# Substitutions in a minibinder against RNA polymerase subunit sigma-24

The target was RNA polymerase subunit sigma-24 from Emticicia.

Target sequence: MTDEAAMQLVAGGDLDKAAILYERYKRPLFNFYLRFGVARDSSQDLTQQVFYRIIHYRQSYKDGYEFKTWIYRIARNIYHDYLKEQSHNFKDLNENFDLAEEENYDDEQYLLIQKALKKIPQEYQDVLRLSRYEDLKYEEIANVLNISVSLVKVRVHRGLKQLKEEFLKLN

Starting binder sequence: SRRRSDDESDEERRRRRRREPMIAILIEIIRILIRRYNEMVRTGSQSPESIRILADFIASLKQLLARLRAQ

Folding the sequences together gives this model.
């Protein structure tokens, strides 16, 4: 059963078919949130919220629409809502991690890259973070963001330039 | 006193407004899925893998519900 066929059944009221999509996407979505800098417990919660949204907003799924694009659009919207709530509550996402810097230099560079990413425009952050997901090609990113593939390529190129500039400022 | 900042009251009201409808809808979704699970088990109409996948999904939504109720 394709993802699109399963989601059409969910939209028609066969809510149990969402379990198939959960089994297929629970790990990719969990990793998506981790790569966006969300802590592990919160990443699990946001992943679960994606599937709540799929069922609740099932009537918004259009026939012929690529499901992968649709679910990652939902995931991104949930991420941005999560950021707004963290800003109001001021919870430490990346600032509250407990890893020792001296023991793991790869983790240190990862954290510096995340700091640099936060300083560039959001549209560049979006394409750079999505392009690092192994399951998203530039065509899929274009669909998620509702932009052309050419614009994705331009934003990746300009985003990498700005990311490099911001990363060098932190060193 | 009794007087609190407007930001705290407004934010608490906004969170409750978002969370309360989500909790109610999530409870209904879980009830529908449990009925379907019990039907599948009773009739034997679905594979053991399909039943396991549905059970895991129900468990994940119950975890979400518990966390929404905790605050």

All structures, and all effects on binding drawn from their interfaces, were computed rather than measured.

(1) Pro21Glu replaced a proline in the binder's first helix that made no consistent contact with the target. Predicted binding was higher than for the starting design, and the variant became the reference. Glu21 found no regular partner either, and binder Arg15 lost its hydrogen bond to target Asn89. The contacts did not explain the gain, although removing a proline, which cannot donate a backbone hydrogen bond, may have steadied the helix.

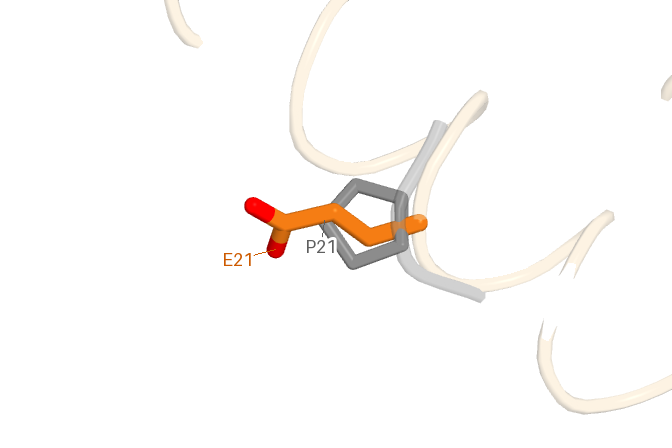
Pro21Glu is shown with the old side chain in gray and the new in orange; target residues, blue in close-ups, are too distant to appear here. The close-ups each come from a single predicted structure, whose polar contacts are dashed; some don't hold up in repeat predictions, and the text doesn't count them.

(2) Arg15Ile removed a positive charge from the first helix, where the arginine had rested against target Glu85. The variant's computed binding was judged about equivalent, and the reference was kept. Ile15 also lay against Glu85, while binder Glu11 lost a hydrogen bond to target His88. The charge at position 15 therefore appeared dispensable.

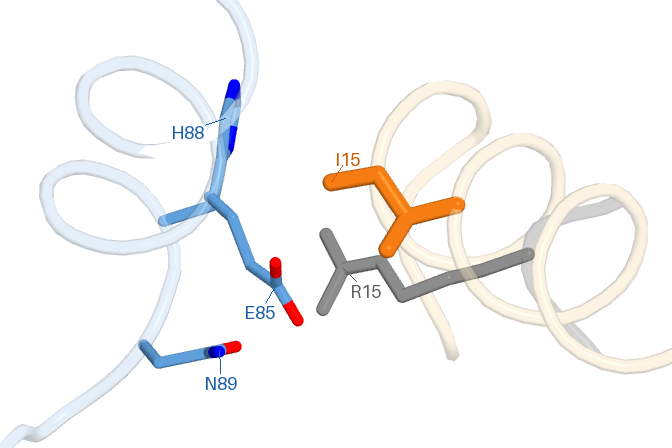
Arg15Ile is shown beside target Glu85, His88 and Asn89.

(3) Arg15Leu exchanged the same arginine, next to target Glu85, for a different aliphatic residue. It was predicted to hurt binding severely and was discarded. Leu15 touched target Glu85 and His88, and binder Leu64 gained a backbone hydrogen bond with target Gln48, while the bond from binder Glu11 to His88 disappeared. Isoleucine had given up the same charge and bond without penalty, so the contacts left this large loss unexplained.

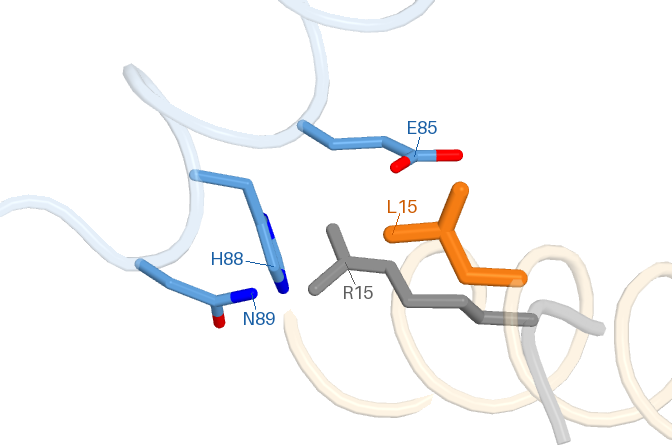
Arg15Leu is shown beside target Glu85, His88 and Asn89.

(4) Ile53Tyr introduced an aromatic ring in the second helix, where isoleucine had sat against target Ala19 and Glu23. This form of the binder was modelled to grip the target less tightly than the reference and was set aside. Tyr53 kept Glu23 but left Ala19; binder Leu33 also parted from target Asp16, and binder Glu11 lost its hydrogen bond to target His88. The ring probably fitted less well over the small alanine than a compact aliphatic group did.

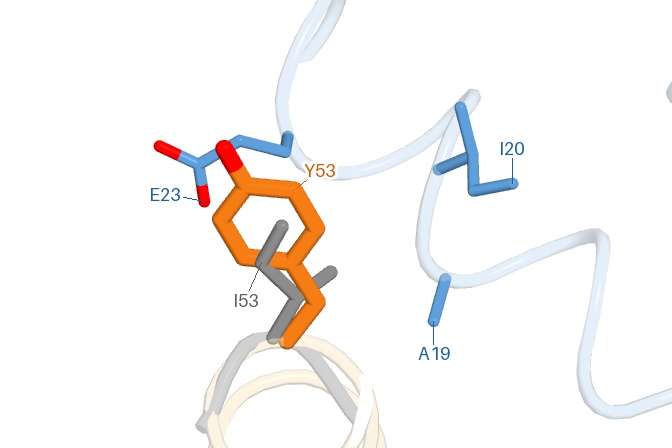
Ile53Tyr is shown with target Ala19, Ile20 and Glu23.

(5) Phe57Val shortened a second-helix side chain that had nestled among target Ala18, Ala19, Tyr22, Phe51 and Ile55. The variant lost a great deal of predicted affinity and was not retained. It could not be placed reliably on the target, so its contacts were unknown. Valine was probably too small to fill the hydrophobic pocket that the ring had occupied.

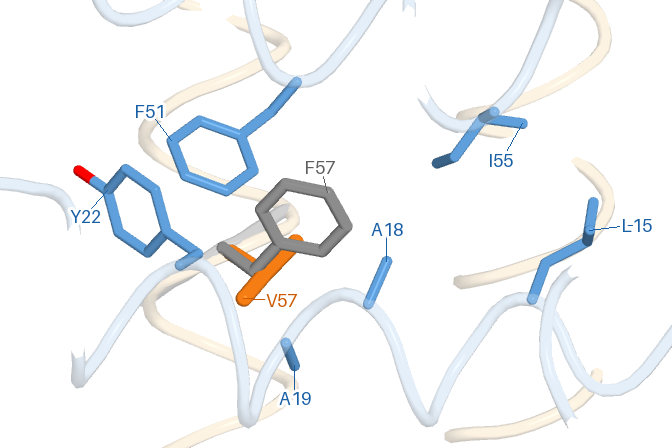
Phe57Val is laid onto the reference pose among target Leu15, Ala18, Ala19, Tyr22, Phe51 and Ile55.

(6) Leu54Phe enlarged a second-helix residue that touched target Asp16 and Ala19. Against the reference, the variant lost heavily on computed affinity and was dropped. Phe54 reached the same partners, but binder Met40 no longer met Asp16. Binder Arg36 also moved away from the like charge of target Lys17, which evidently did not compensate. The bulkier ring may have crowded its neighbors around Asp16.

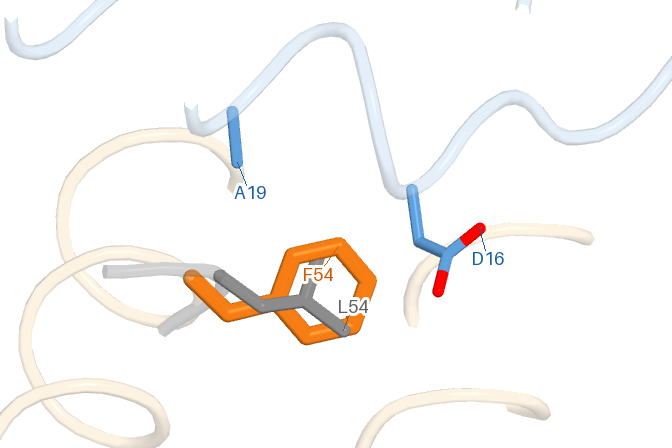
Leu54Phe is shown with target Asp16 and Ala19.

(7) Ile29Pro altered a first-helix residue that lay across target Tyr52 and Ile55. Modelled binding was far lower, and the reference stood. Pro29 retained only Ile55, and the binder shifted on the target: its Met40, Leu54 and Arg36 drew away from target Asp16, Ala19 and Lys17, respectively. Proline probably distorted the helix as well as removing hydrophobic surface, which would account for effects so far from the substitution.

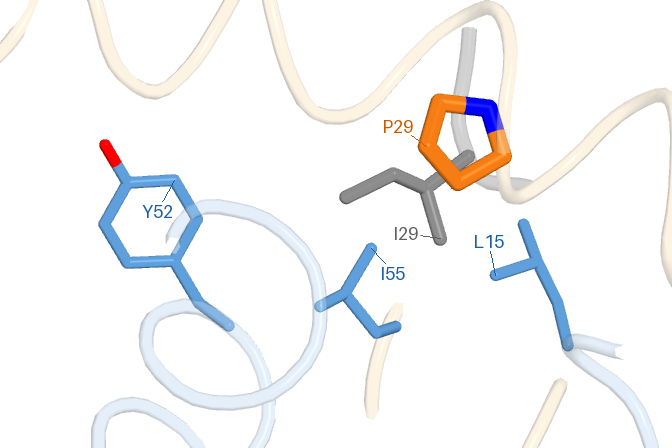
Ile29Pro is shown with target Leu15, Tyr52 and Ile55.

(8) Ile53Pro replaced the second-helix isoleucine that spanned target Ala19 and Glu23. Its predicted binding was judged worse than that of the reference, and isoleucine was kept. Pro53 touched only Glu23, and binder Glu11 again lost its hydrogen bond to target His88. Tyrosine and proline had both forfeited Ala19, suggesting that this contact mattered, although proline may also have strained the helix.

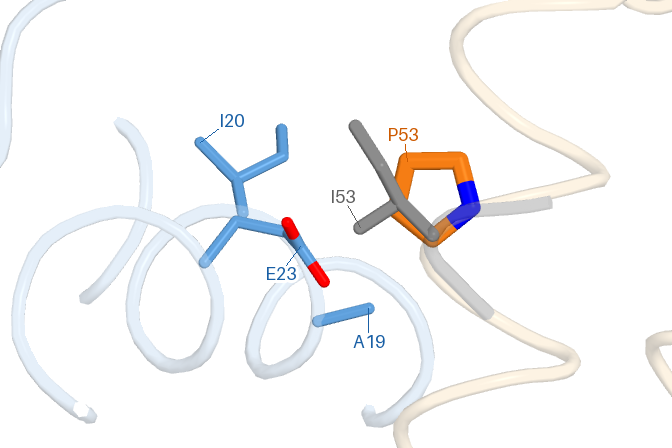
Ile53Pro is shown with target Ala19, Ile20 and Glu23.

(9) Arg67Gln neutralized a second-helix residue that leaned on target Asp45 and formed a salt bridge with it. The substitution hurt predicted binding and was not carried forward. Gln67 only grazed Asp45, although binder Leu64 gained a backbone hydrogen bond with target Gln48. The shorter, uncharged side chain probably could not replace the attraction between arginine and aspartate.

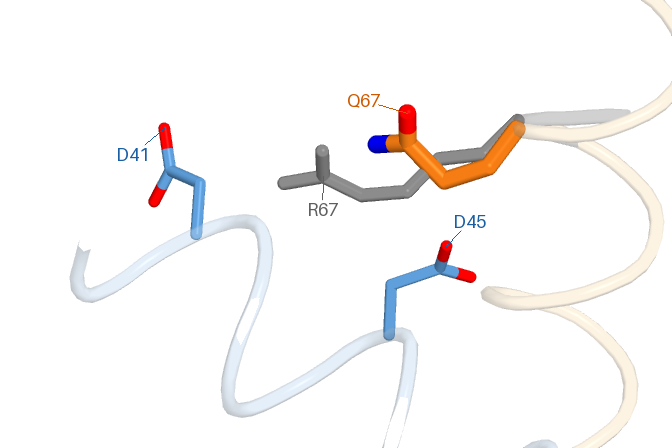
Arg67Gln is shown with target Asp41 and Asp45.

(10) Glu8Asp shortened an acidic residue early in the first helix that had no lasting target contact. This form was expected to hold the target about as tightly, leaving the reference unchanged. Asp8 likewise had no regular partner. The hydrogen bond from binder Glu11 to target His88 was lost without evident cost, suggesting that it contributed little.

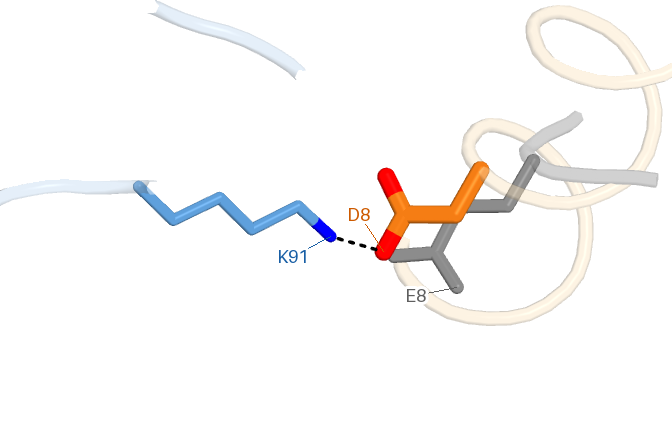
Glu8Asp is shown with target Lys91.

(11) Ile25Val trimmed a carbon from a first-helix side chain resting on target Tyr52 and His56. The variant gained predicted affinity and became the reference, now carrying Glu21 and Val25. Valine kept the same partners, so the contacts offered no clear explanation. The smaller branched side chain may simply have sat more comfortably against those rings.

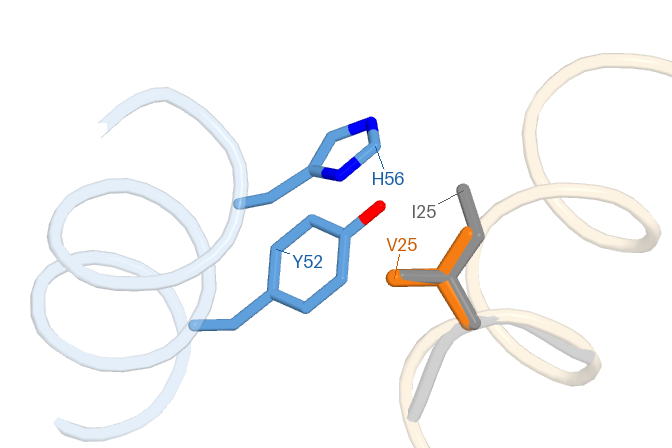
Ile25Val is shown with target Tyr52 and His56.

(12) Ile27Thr placed a polar residue at a first-helix position with no persistent target contact. Against the reference, the variant won on computed affinity and took its place, keeping both earlier substitutions. Thr27 did not engage the target either. Any benefit was presumably indirect, perhaps through the way the binder's helices settled together.

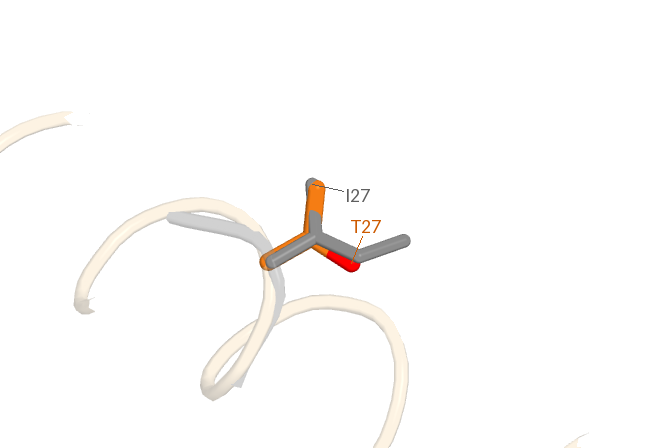
Ile27Thr is shown with no target residue near enough to be drawn.

(13) Met22Arg introduced a charge in the first helix where methionine had lain against target Tyr52. Predicted binding was essentially steady, and the substitution was not adopted. Arg22 still touched Tyr52, and binder Ile29 regained a contact with that ring which the reference lacked. Arginine's long aliphatic stem could plausibly stand in for methionine.

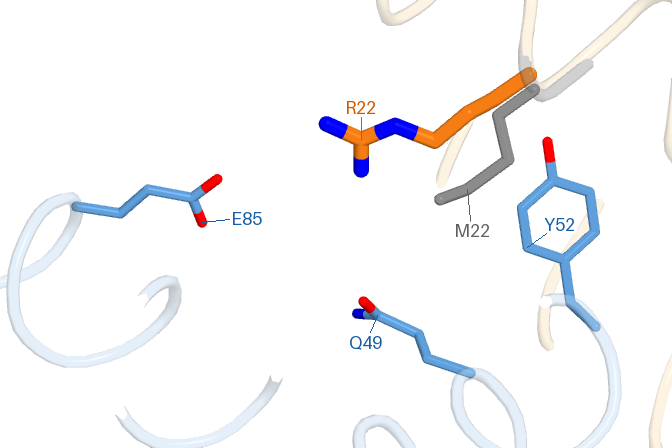
Met22Arg is shown with target Gln49, Tyr52 and Glu85.

(14) Glu11Phe replaced a first-helix glutamate that, in this reference, had no stable partner on the target. Computed binding was judged comparable, so glutamate remained. Phe11 settled against target Glu85 and His88. These new contacts brought no evident advantage, perhaps because they lay at the margin of the interface.

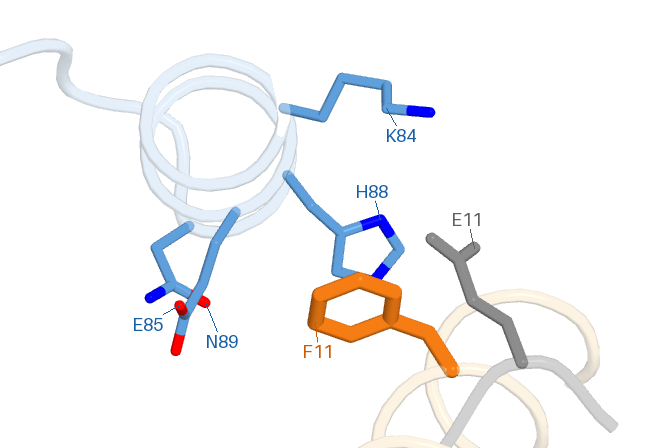
Glu11Phe is shown with target Lys84, Glu85, His88 and Asn89.

(15) Ile30Leu exchanged one isomer for another at a first-helix position without regular target contact. It made no appreciable difference to modelled binding, and the reference was retained. Leu30 also stayed out of the interface, where such a conservative change was probably easy to accommodate.

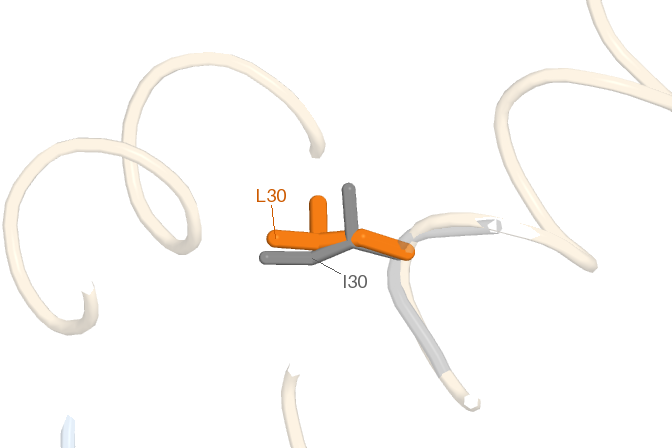
Ile30Leu is shown with no target residue near enough to be drawn.

(16) Leu61Arg put a long, charged side chain in the second helix, where leucine had only brushed target Gln48 and Tyr52. This form was predicted to grip the target far less tightly and was rejected. No dependable arrangement of the complex emerged. Leucine may have supported the packing between the binder's helices just beneath the interface, where a charge would be costly to bury.

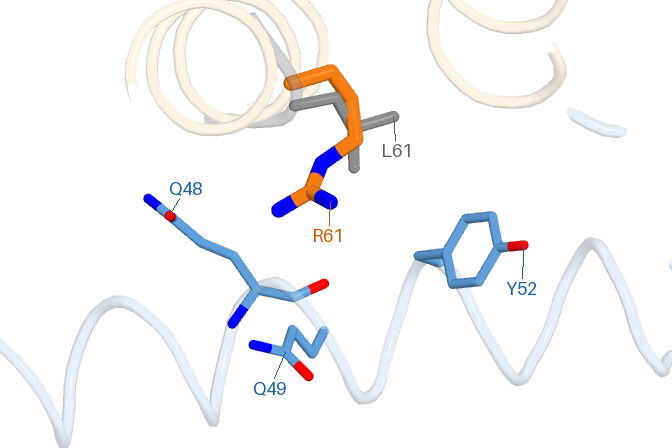
Leu61Arg is laid onto the reference pose beside target Gln48, Gln49 and Tyr52.

The best design overall was variant 12, which combined Pro21Glu, Ile25Val and Ile27Thr. Its predicted binding was far better than that of the starting design, and its interface was modelled with confidence.

Final binder sequence: SRRRSDDESDEERRRRRRREEMIAVLTEIIRILIRRYNEMVRTGSQSPESIRILADFIASLKQLLARLRAQ

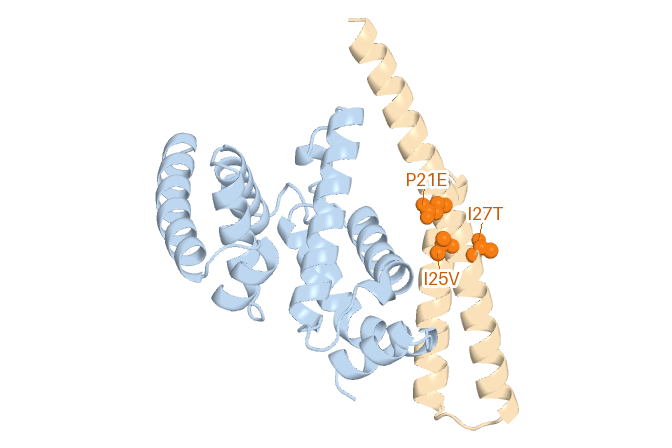
The final complex is shown with the target in pale blue, the binder in pale orange and the substituted side chains as orange spheres.

Taken together, the predictions favored a helical binder with a closely fitted hydrophobic face. On the second helix, this meant an aromatic Phe57 in the pocket formed by target Ala18, Ala19, Tyr22, Phe51 and Ile55, with aliphatic Ile53 over target Ala19 and Leu54 beside target Asp16. On the first helix, it meant Ile29 against target Ile55 and a small branched Val25 against target Tyr52 and His56. A positive charge at binder position 67 was favored opposite target Asp45. The final model also paired binder Arg36 with target Asp16, and binder Gln63 with target Gln44 and Gln48, although neither position was varied.

Outside the contact surface, the predictions preferred glutamate to proline at binder position 21 and threonine to isoleucine at 27, and were indifferent to the substitutions tried at 8, 11, 22 and 30. They disfavored proline within the helices, aromatic bulk at 53 or 54, a small side chain at 57, arginine at 61, loss of the charge at 67 and, for unclear reasons, leucine at 15.